The target is a 4'-phosphopantetheinyl transferase superfamily protein from Alphaproteobacteria.

Target sequence: MASVDPFAAAGFTGHPPSLIAAWNETDLAVGMASLSDAEIERLGRMQSERRRADMAGSFVVRRRLIADLTATRPGEVSITALSEGAPVLARPPGWSVTIANKDALTLVALDRAPAEIGADVEVMRRVNWKPMLAMTCSDREHAAFIEAFEGQPDAGEAFFRMWTLKEAALKSTQRGFRAGPKAVETNVDILAAPGEGRLFAFGARFQFWTALVGEAVVSLVRKQP

Starting minibinder sequence: MSEDEKRIIVKLYDKDDNLLYSYTADYDSEEELENEVYWVKKAFRLRGEAEDIYFEVTEIANGKIKTYIIDEENIDFDDY

Predicted complex (target, then binder):
């Protein structure tokens, strides 16, 4: 299993420790025995074979990535879940964790607890993104996005960057859903290209980092005090 | 409607049958329709509302109108 820090690879230096990797069949063959009863139960509820395989791969790979980031052994990593399924790193203690997966990819980031961090990854593909703007963006964001990106070759990438930033921010706080994705402010300047900066969400300021790994858009945020 | 005019109108309703959104879609396969449903549900999950909506799809092509409902309660989201 090969892994990379996608934000360091993009030239960023101030982000939380992070790794992204793709699972393969060897990972599944070796790691399935290490899954928790809760993880096995969740896989059993899934109906799509493809999505089940990707989730199983993520369950296996996330342990390895956390072990690498914390300099511990994979067998000593313990991940539990909140009632909504969000992962919590029980061992080693003292870390806030955020985990995202899409297709074969798993992205993990860590920071010292009780930091509020969130991450997301999406593999770019055709999506009917115009109605998605109405569902997820303020009127101002919607209008600005259309003005900047409609008819442009990079509109899809900008949409996925916006999406991953909103998802990352919502995941960074257990209470983000009260305000919803429209409370995560993304302007066209931060959507045009990979980069780092600040955004405003939920009455608070966040640092963000957004990068590309092949055809995947990856984003990470950290709430500022 | 001429043979070259195809319109797909998607309407989203909540569980109380209130119209939430109405828009045009441009999918041209069953796989693309499934992807459309997935992404809309994903957007509503982001809002905390994924299981509370259903779709009314109206396809207008070659002088014919076809309307059907999509009301899928369970989506295999592949995150977390």
């Amino acid at each position: 299993m090969a892994s990379v820090d996608p934000f360091a690879a993009a030239g960023f230096t101030g982000h939380p420790p992070s790794l992204i990797a793709a699972w393969n069949e060897t990972d599944l063959a070796v790691g399935m025995a290490s899954l928790s009863d809760a993880e096995i139960e969740r896989l059993g509820r899934m109906q799509s074979e493809r999505r089940r395989a990707d989730m199983a791969g993520s369950f296996v790979v996330r342990r390895r990535l956390i072990a690498d980031l914390t300099a511990t052994r994979p067998g000593e990593v313990s991940i539990t879940a909140l009632s909504e399924g969000a992962p919590v790193l029980a061992r080693p203690p003292g870390w806030s964790v955020t985990i995202a997966n899409k297709d074969a990819l798993t992205l993990v980031a860590l920071d010292r607890a009780p930091a509020e961090i969130g991450a997301d990854v999406e593999v770019m593909r055709r999506v009917n993104w115009k109605p998605m703007l109405a569902m997820t963006c303020s009127d101002r964001e919607h209008a600005a996005f259309i003005e900047a990106f409609e008819g442009q070759p990079d509109a899809g990438e900008a949409f996925f960057r916006m999406w991953t930033l909103k998802e990352a921010a919502l995941k960074s706080t257990q209470r983000g859903f009260r305000a919803g994705p429209k409370a995560v402010e993304t302007n066209v300047d931060i959507l045009a290209a990979p980069g780092e900066g600040r955004l405003f969400a939920f009455g608070a300021r966040f640092q963000f980092w957004t990068a590309l790994v092949g055809e995947a858009v990856v984003s990470l945020v950290r709430k500022q005090p | 409607m001429s043979e070259d005019e195809k319109r797909i109108i998607v309407k989203l309703y909540d569980k109380d049958d209130n119209l939430l959104y109405s828009y045009t879609a441009d999918y041209d396969s069953e796989e693309e329709l499934e992807n459309e449903v997935y992404w809309v549900k994903k957007a509503f999950r982001l809002r905390g509302e994924a299981e509370d909506i259903y779709f009314e799809v109206t396809e207008i092509a070659n002088g014919k109108i076809k309307t059907y409902i999509i009301d899928e309660e369970n989506i295999d989201f592949d995150d977390y």

All structures and binding outcomes described here come from prediction, and none has been measured.

## Variant 1: V40→E and R45→L

With V40→E and R45→L, the binder is predicted to bind far worse than its parent, the best design so far. Both positions lie in the binder's first helix, where V40 rests against target M135 and R45 only grazes target E167 and F177. The variant cannot be placed reliably on the target. A carboxylate beside a methionine may be costly, but either edit could be responsible, and neither is kept.

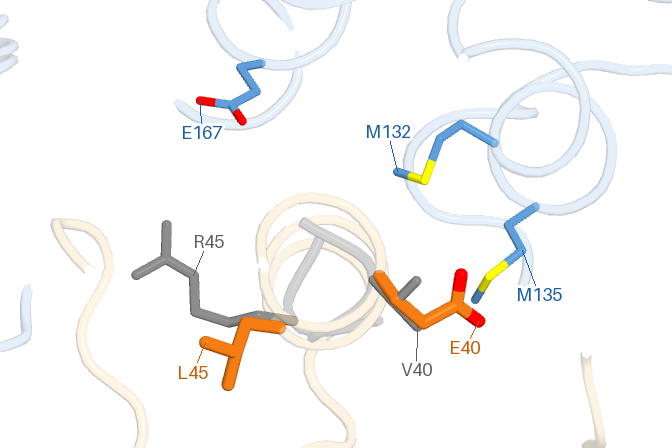
V40→E and R45→L near target M132, M135 and E167, with old side chains in gray, new ones in orange and target residues in blue. The close-ups each come from a single predicted structure, whose polar contacts are dashed; the text counts only contacts that most of the models share.

## Variant 2: Y23→R and L46→W

Introduce Y23→R and L46→W, and the result is a large decline in predicted binding. In the parent, Y23 on the second strand covers target P131 and M135, while L46 on the first helix nestles among target W163, E167, L170 and P181. No dependable complex emerges. Charge on a nonpolar patch and excess bulk in a hollow are both plausible causes, and the pair is discarded.

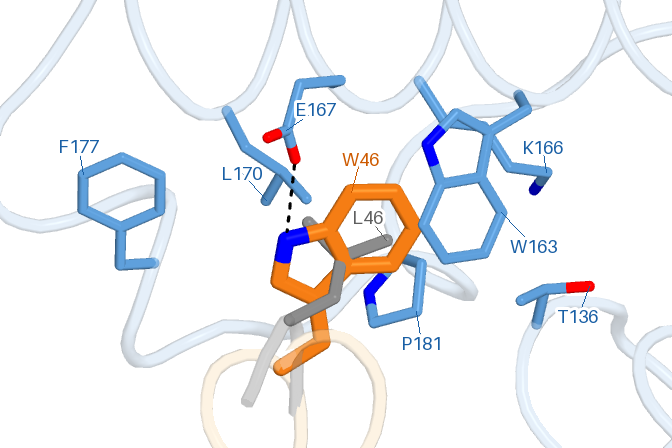
L46→W among target W163, E167, L170, P181 and their neighbors.

## Variant 3: A43→G and L46→K

For A43→G with L46→K, modelled affinity is much lower than the parent's. A43, in the first helix, sits against target M135 and W163, whereas glycine hardly reaches them. K46 keeps none of the leucine's contacts, and binder Y21 and R47 lose their hold on target M135. Both edits remove hydrophobic surface, and glycine can also destabilize a helix, so the blame cannot be divided. The parent stays.

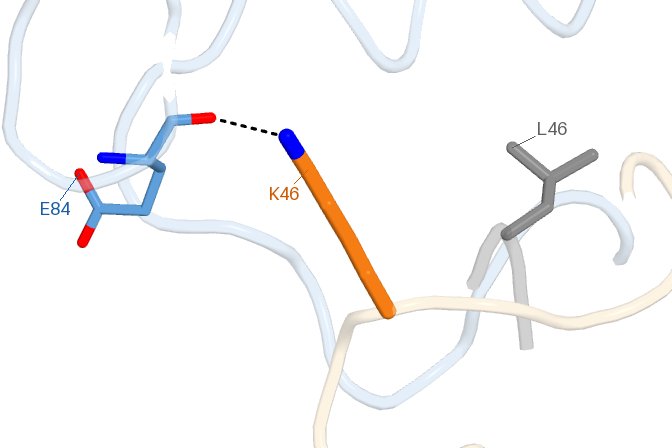
L46→K with target E84, the old binder superimposed on the new pose.

## Variant 4: Y13→K

As for Y13→K, the binder is expected to bind worse. Neither tyrosine nor lysine at this first-strand position touches the target consistently. Elsewhere, binder R47 loses its hydrogen bond to the backbone of target M135, and binder D78 approaches the like-charged target E122. The effect is presumably indirect, perhaps through the binder's own fold, and the edit is dropped.

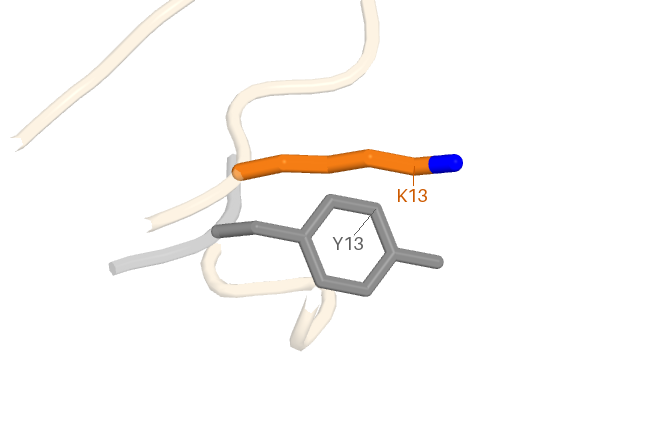
Y13→K, with no target residue near enough to be drawn.

## Variant 5: Y21→L and E36→Y

Making Y21→L and E36→Y brings a steep fall in predicted binding. Y21, on the second strand, lies over target A134 and M135 and hydrogen bonds to the A134 backbone. E36, on the first helix, hydrogen bonds to target N128. With both replaced, the model finds no trustworthy placement. Either loss could matter, and neither edit is retained.

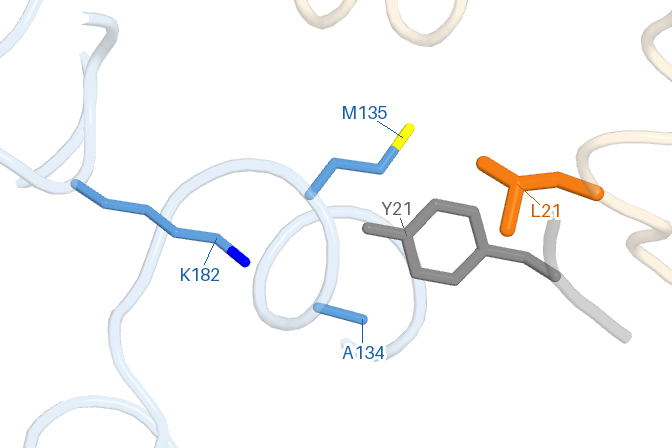
Y21→L near target A134, M135 and K182.

## Variant 6: W39→M

The W39→M variant has lower computed affinity than the parent. W39 projects from the first helix into a largely hydrophobic pocket formed by target E122, V127, M132, F160 and W163. Methionine reaches most of these, exchanging V127 for F159, but binder L46 loses target W163 and binder R47 loses its hydrogen bond to target M135. The smaller side chain seems to suit the pocket while leaving the rest of the helix less well seated. The parent is unchanged.

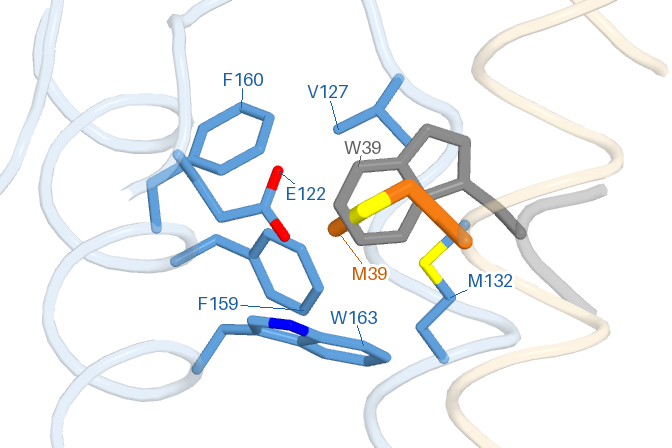
W39→M beside target E122, V127, M132, F159, F160 and W163.

## Variant 7: L12→Y

With L12→Y, the binder ends up binding far worse in the prediction. Leucine and tyrosine both touch target M135 from the first strand, so the contacts do not explain the drop. The larger, more polar ring may fit poorly between the binder's sheet and the target. Leucine stays.

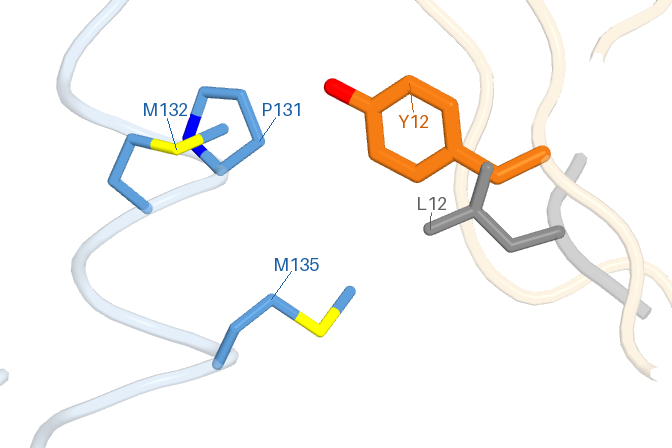
L12→Y near target P131, M132 and M135.

## Variant 8: R45→I and D76→Y

Combine R45→I with D76→Y, and predicted binding declines sharply. Binder R45 has only glancing contacts, but D76, in the C-terminal loop, lies against target M46, Q47 and R51 and hydrogen bonds to the backbone of target Q47 and S48. The variant has no reliable binding mode and is set aside. Like variant 1, it makes position 45 hydrophobic, though in both cases a second edit obscures the cause.

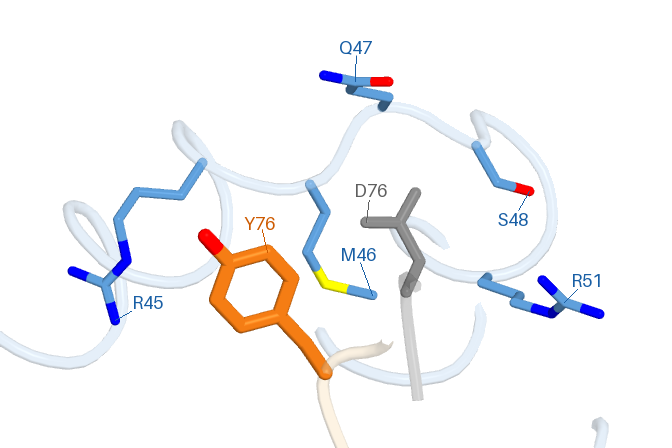
D76→Y near target R45, M46, Q47, S48 and R51, with the variant superimposed on the earlier design's pose.

## Variant 9: K42→L

For K42→L, predicted affinity is far below the parent's. From the first helix, K42 lies along target W163 and forms a salt bridge with target E122, although target K102 is also close. Leucine preserves only the W163 contact, and binder Y38, R47 and D76 lose interactions too. The positive charge appears to be worth more than any relief from repulsion by K102, so lysine is kept.

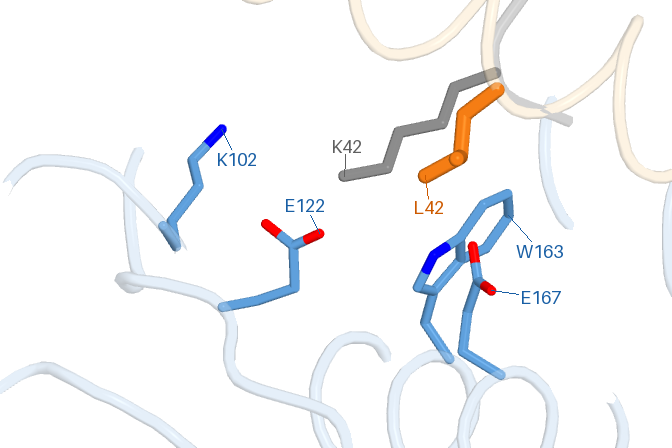
K42→L among target K102, E122, W163 and E167.

## Variant 10: W39→M and E49→M

As for W39→M with E49→M, the binder is predicted to bind better. M39 fills the pocket of target V127, M132, F159, F160 and W163. Farther along the helix, E49 has no lasting target contact, whereas M49 meets target F177. Binder Y27 also gains a hydrogen bond to target N128, and binder E34 a salt bridge with target R50.

This design differs from variant 6 only at position 49, so E49→M makes the difference when M39 is present, probably by adding a hydrophobic anchor. Whether M39 contributes to the gain is unknown. Both edits carry forward into the new parent.

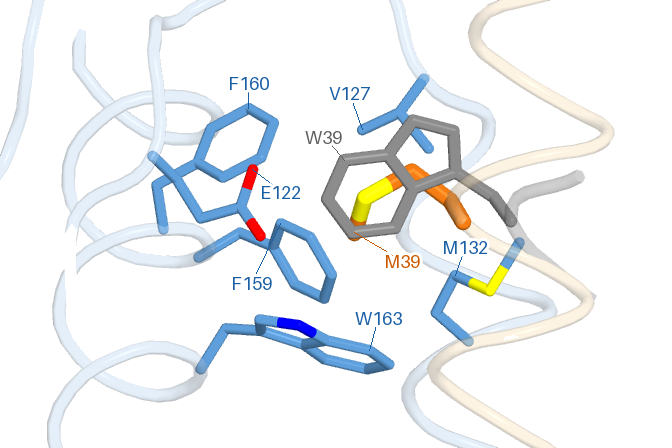
W39→M with target E122, V127, M132, F159, F160 and W163.

## Variant 11: E36→P

Introduce E36→P, and the prediction is a large loss of binding. In the parent, E36 lies against target N128 and hydrogen bonds to both its side chain and its backbone. Proline cannot reproduce these bonds and tends to distort a helix, either of which could explain why no credible complex is found. E36 remains.

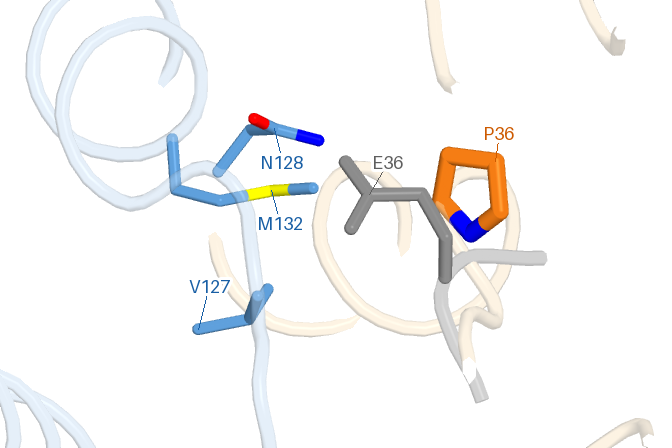
E36→P near target V127, N128 and M132, with the variant superimposed on the earlier design's pose.

## Variant 12: R47→D

The R47→D variant has lower modelled affinity than the parent. R47, in the first helix, hydrogen bonds to the backbone of target M135. Aspartate touches target P181 instead, and binder R45 and M49 both part from target F177. A short, charged side chain probably offers too little to this mostly nonpolar surface, and the edit is not adopted.

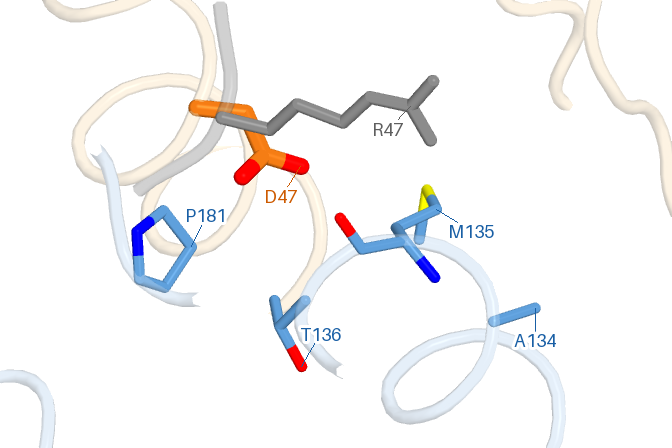
R47→D near target A134, M135, T136 and P181.

## Variant 13: D79→L

With D79→L, the binder is expected to bind about as well as before. D79, in the C-terminal loop, makes a backbone hydrogen bond with target N101 but sits near the acidic target D120 and E167. Leucine gives up both the bond and the repulsion and touches target F177. Binder D78 gains a salt bridge with target R42, while binder E72 loses one with target R178. The changes appear to cancel, and the parent is retained.

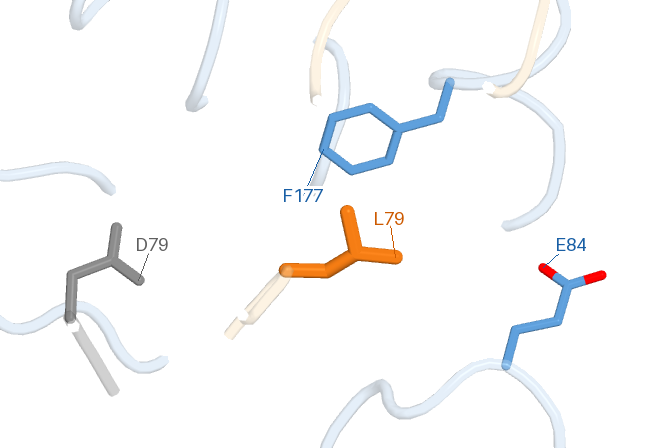
D79→L with target E84 and F177, the old binder superimposed on the new pose.

## Variant 14: Y21→K

Substituting Y21→K gives a decline in predicted binding. The parent's ring spans target P131, A134 and M135, while lysine reaches only A134. A slender, charged side chain apparently covers this nonpolar patch less well than a flat ring, so tyrosine stays.

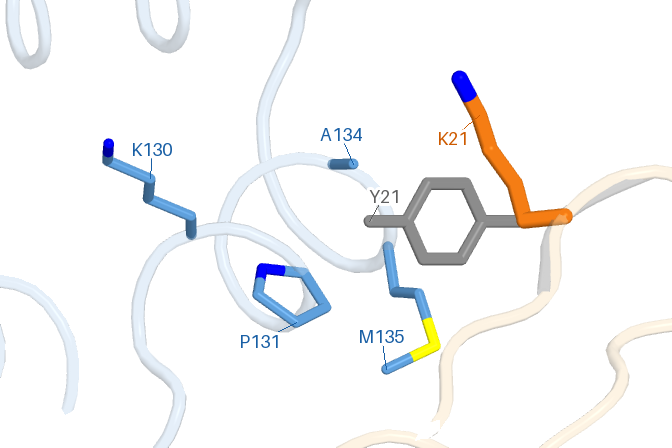
Y21→K near target K130, P131, A134 and M135.

## Variant 15: R47→M

For R47→M, computed affinity is higher than the parent's. Methionine gives up the hydrogen bond to the target M135 backbone and instead lies against target M135, T136 and P181. Binder L12, L46 and A50 gain contacts with target M135, L170 and A179, respectively, although binder E72 loses its salt bridge with target R178. Together with the aspartate result, this suggests that the site prefers a long, uncharged side chain. This variant becomes the parent.

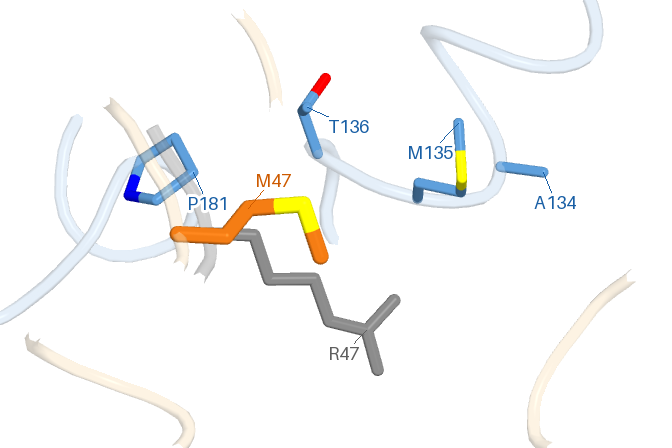
R47→M near target A134, M135, T136 and P181.

## Variant 16: Y21→F

As for Y21→F, predicted binding ends up about the same. Phenylalanine covers target P131, A134 and M135 just as tyrosine does. Since lysine fares worse here, the ring seems to matter and the hydroxyl to be dispensable. With no clear gain, the parent keeps Y21.

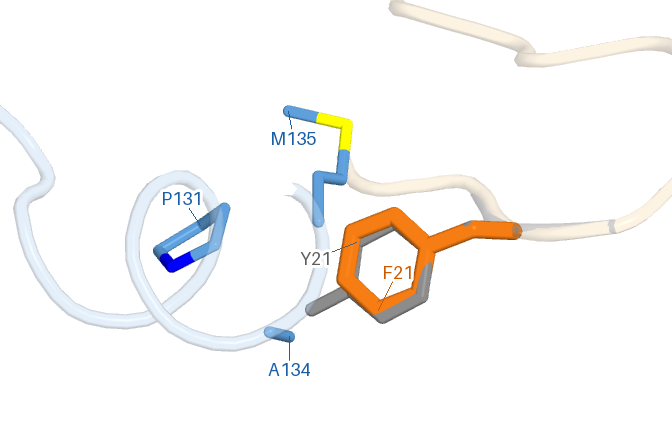
Y21→F over target P131, A134 and M135.

## Variant 17: Y27→W

Introduce Y27→W, and modelled binding falls steeply. Y27, on the second strand, hydrogen bonds to target N128, whereas tryptophan merely brushes target R126. Binder L12 also loses target M135, and binder Y21 loses target P131 and A134. Despite some new contacts elsewhere, the bulkier ring seems to displace the sheet as well as removing a hydrogen bond. The edit is dropped.

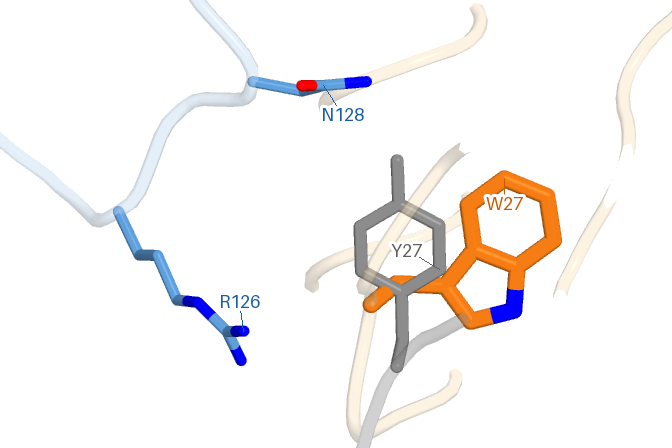
Y27→W near target R126 and N128.

## Variant 18: Y23→W

The Y23→W variant has far lower predicted affinity than the parent. Tryptophan extends this second-strand contact from target P131 to N128 and M135 as well. However, binder Y38 loses target K102 and its hydrogen bond to target E122, and binder M39 loses target V127. The extra bulk may push the helix out of position, so broader local contact need not improve the whole interface. Y23 is kept.

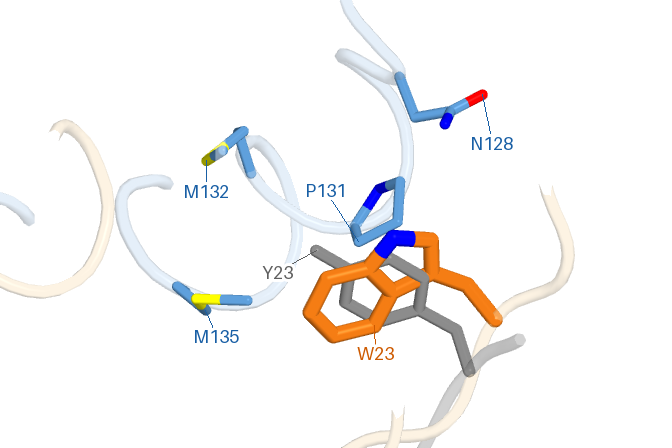
Y23→W beside target N128, P131, M132 and M135.

## What the target favors

The best design is variant 15, which carries W39→M, R47→M and E49→M and is predicted to bind better than the starting design, with a confidently modelled interface.

Final sequence: MSEDEKRIIVKLYDKDDNLLYSYTADYDSEEELENEVYMVKKAFRLMGMAEDIYFEVTEIANGKIKTYIIDEENIDFDDY

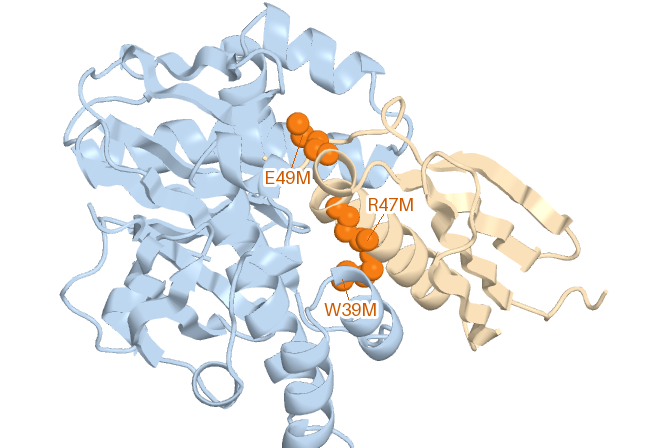
The final complex, with the target in pale blue, the binder in pale orange and side chains that differ from the start as orange spheres.

The predictions favor a hydrophobic face along the binder's first helix. Position 39 occupies the pocket around target M132, F160 and W163, where methionine serves in combination with M49 but is worse than tryptophan as a lone edit. L46 sits between target W163, L170 and P181. Long, nonpolar side chains are favored at position 47, against target M135, T136 and P181, and at position 49, against target F177. On the sheet, the patch from target P131 to M135 suits leucine at position 12, tyrosine or phenylalanine at 21, and tyrosine at 23.

Around this core, the predictions favor keeping the polar partners. Binder K42 supplies a positive charge near target E122 and E167, while binder Y27 and E36 hydrogen bond to target N128. Position 79 accepts either aspartate or leucine.

The changes to avoid, by the same predictions, are larger rings at positions 12, 23 and 27, lysine at 13 or 21, aspartate at 47, proline at 36, and loss of the charge at 42. Positions 40, 43, 45, 46 and 76 are altered only in pairs of edits that fare far worse, so their original residues are the cautious choice, though their individual requirements remain uncertain.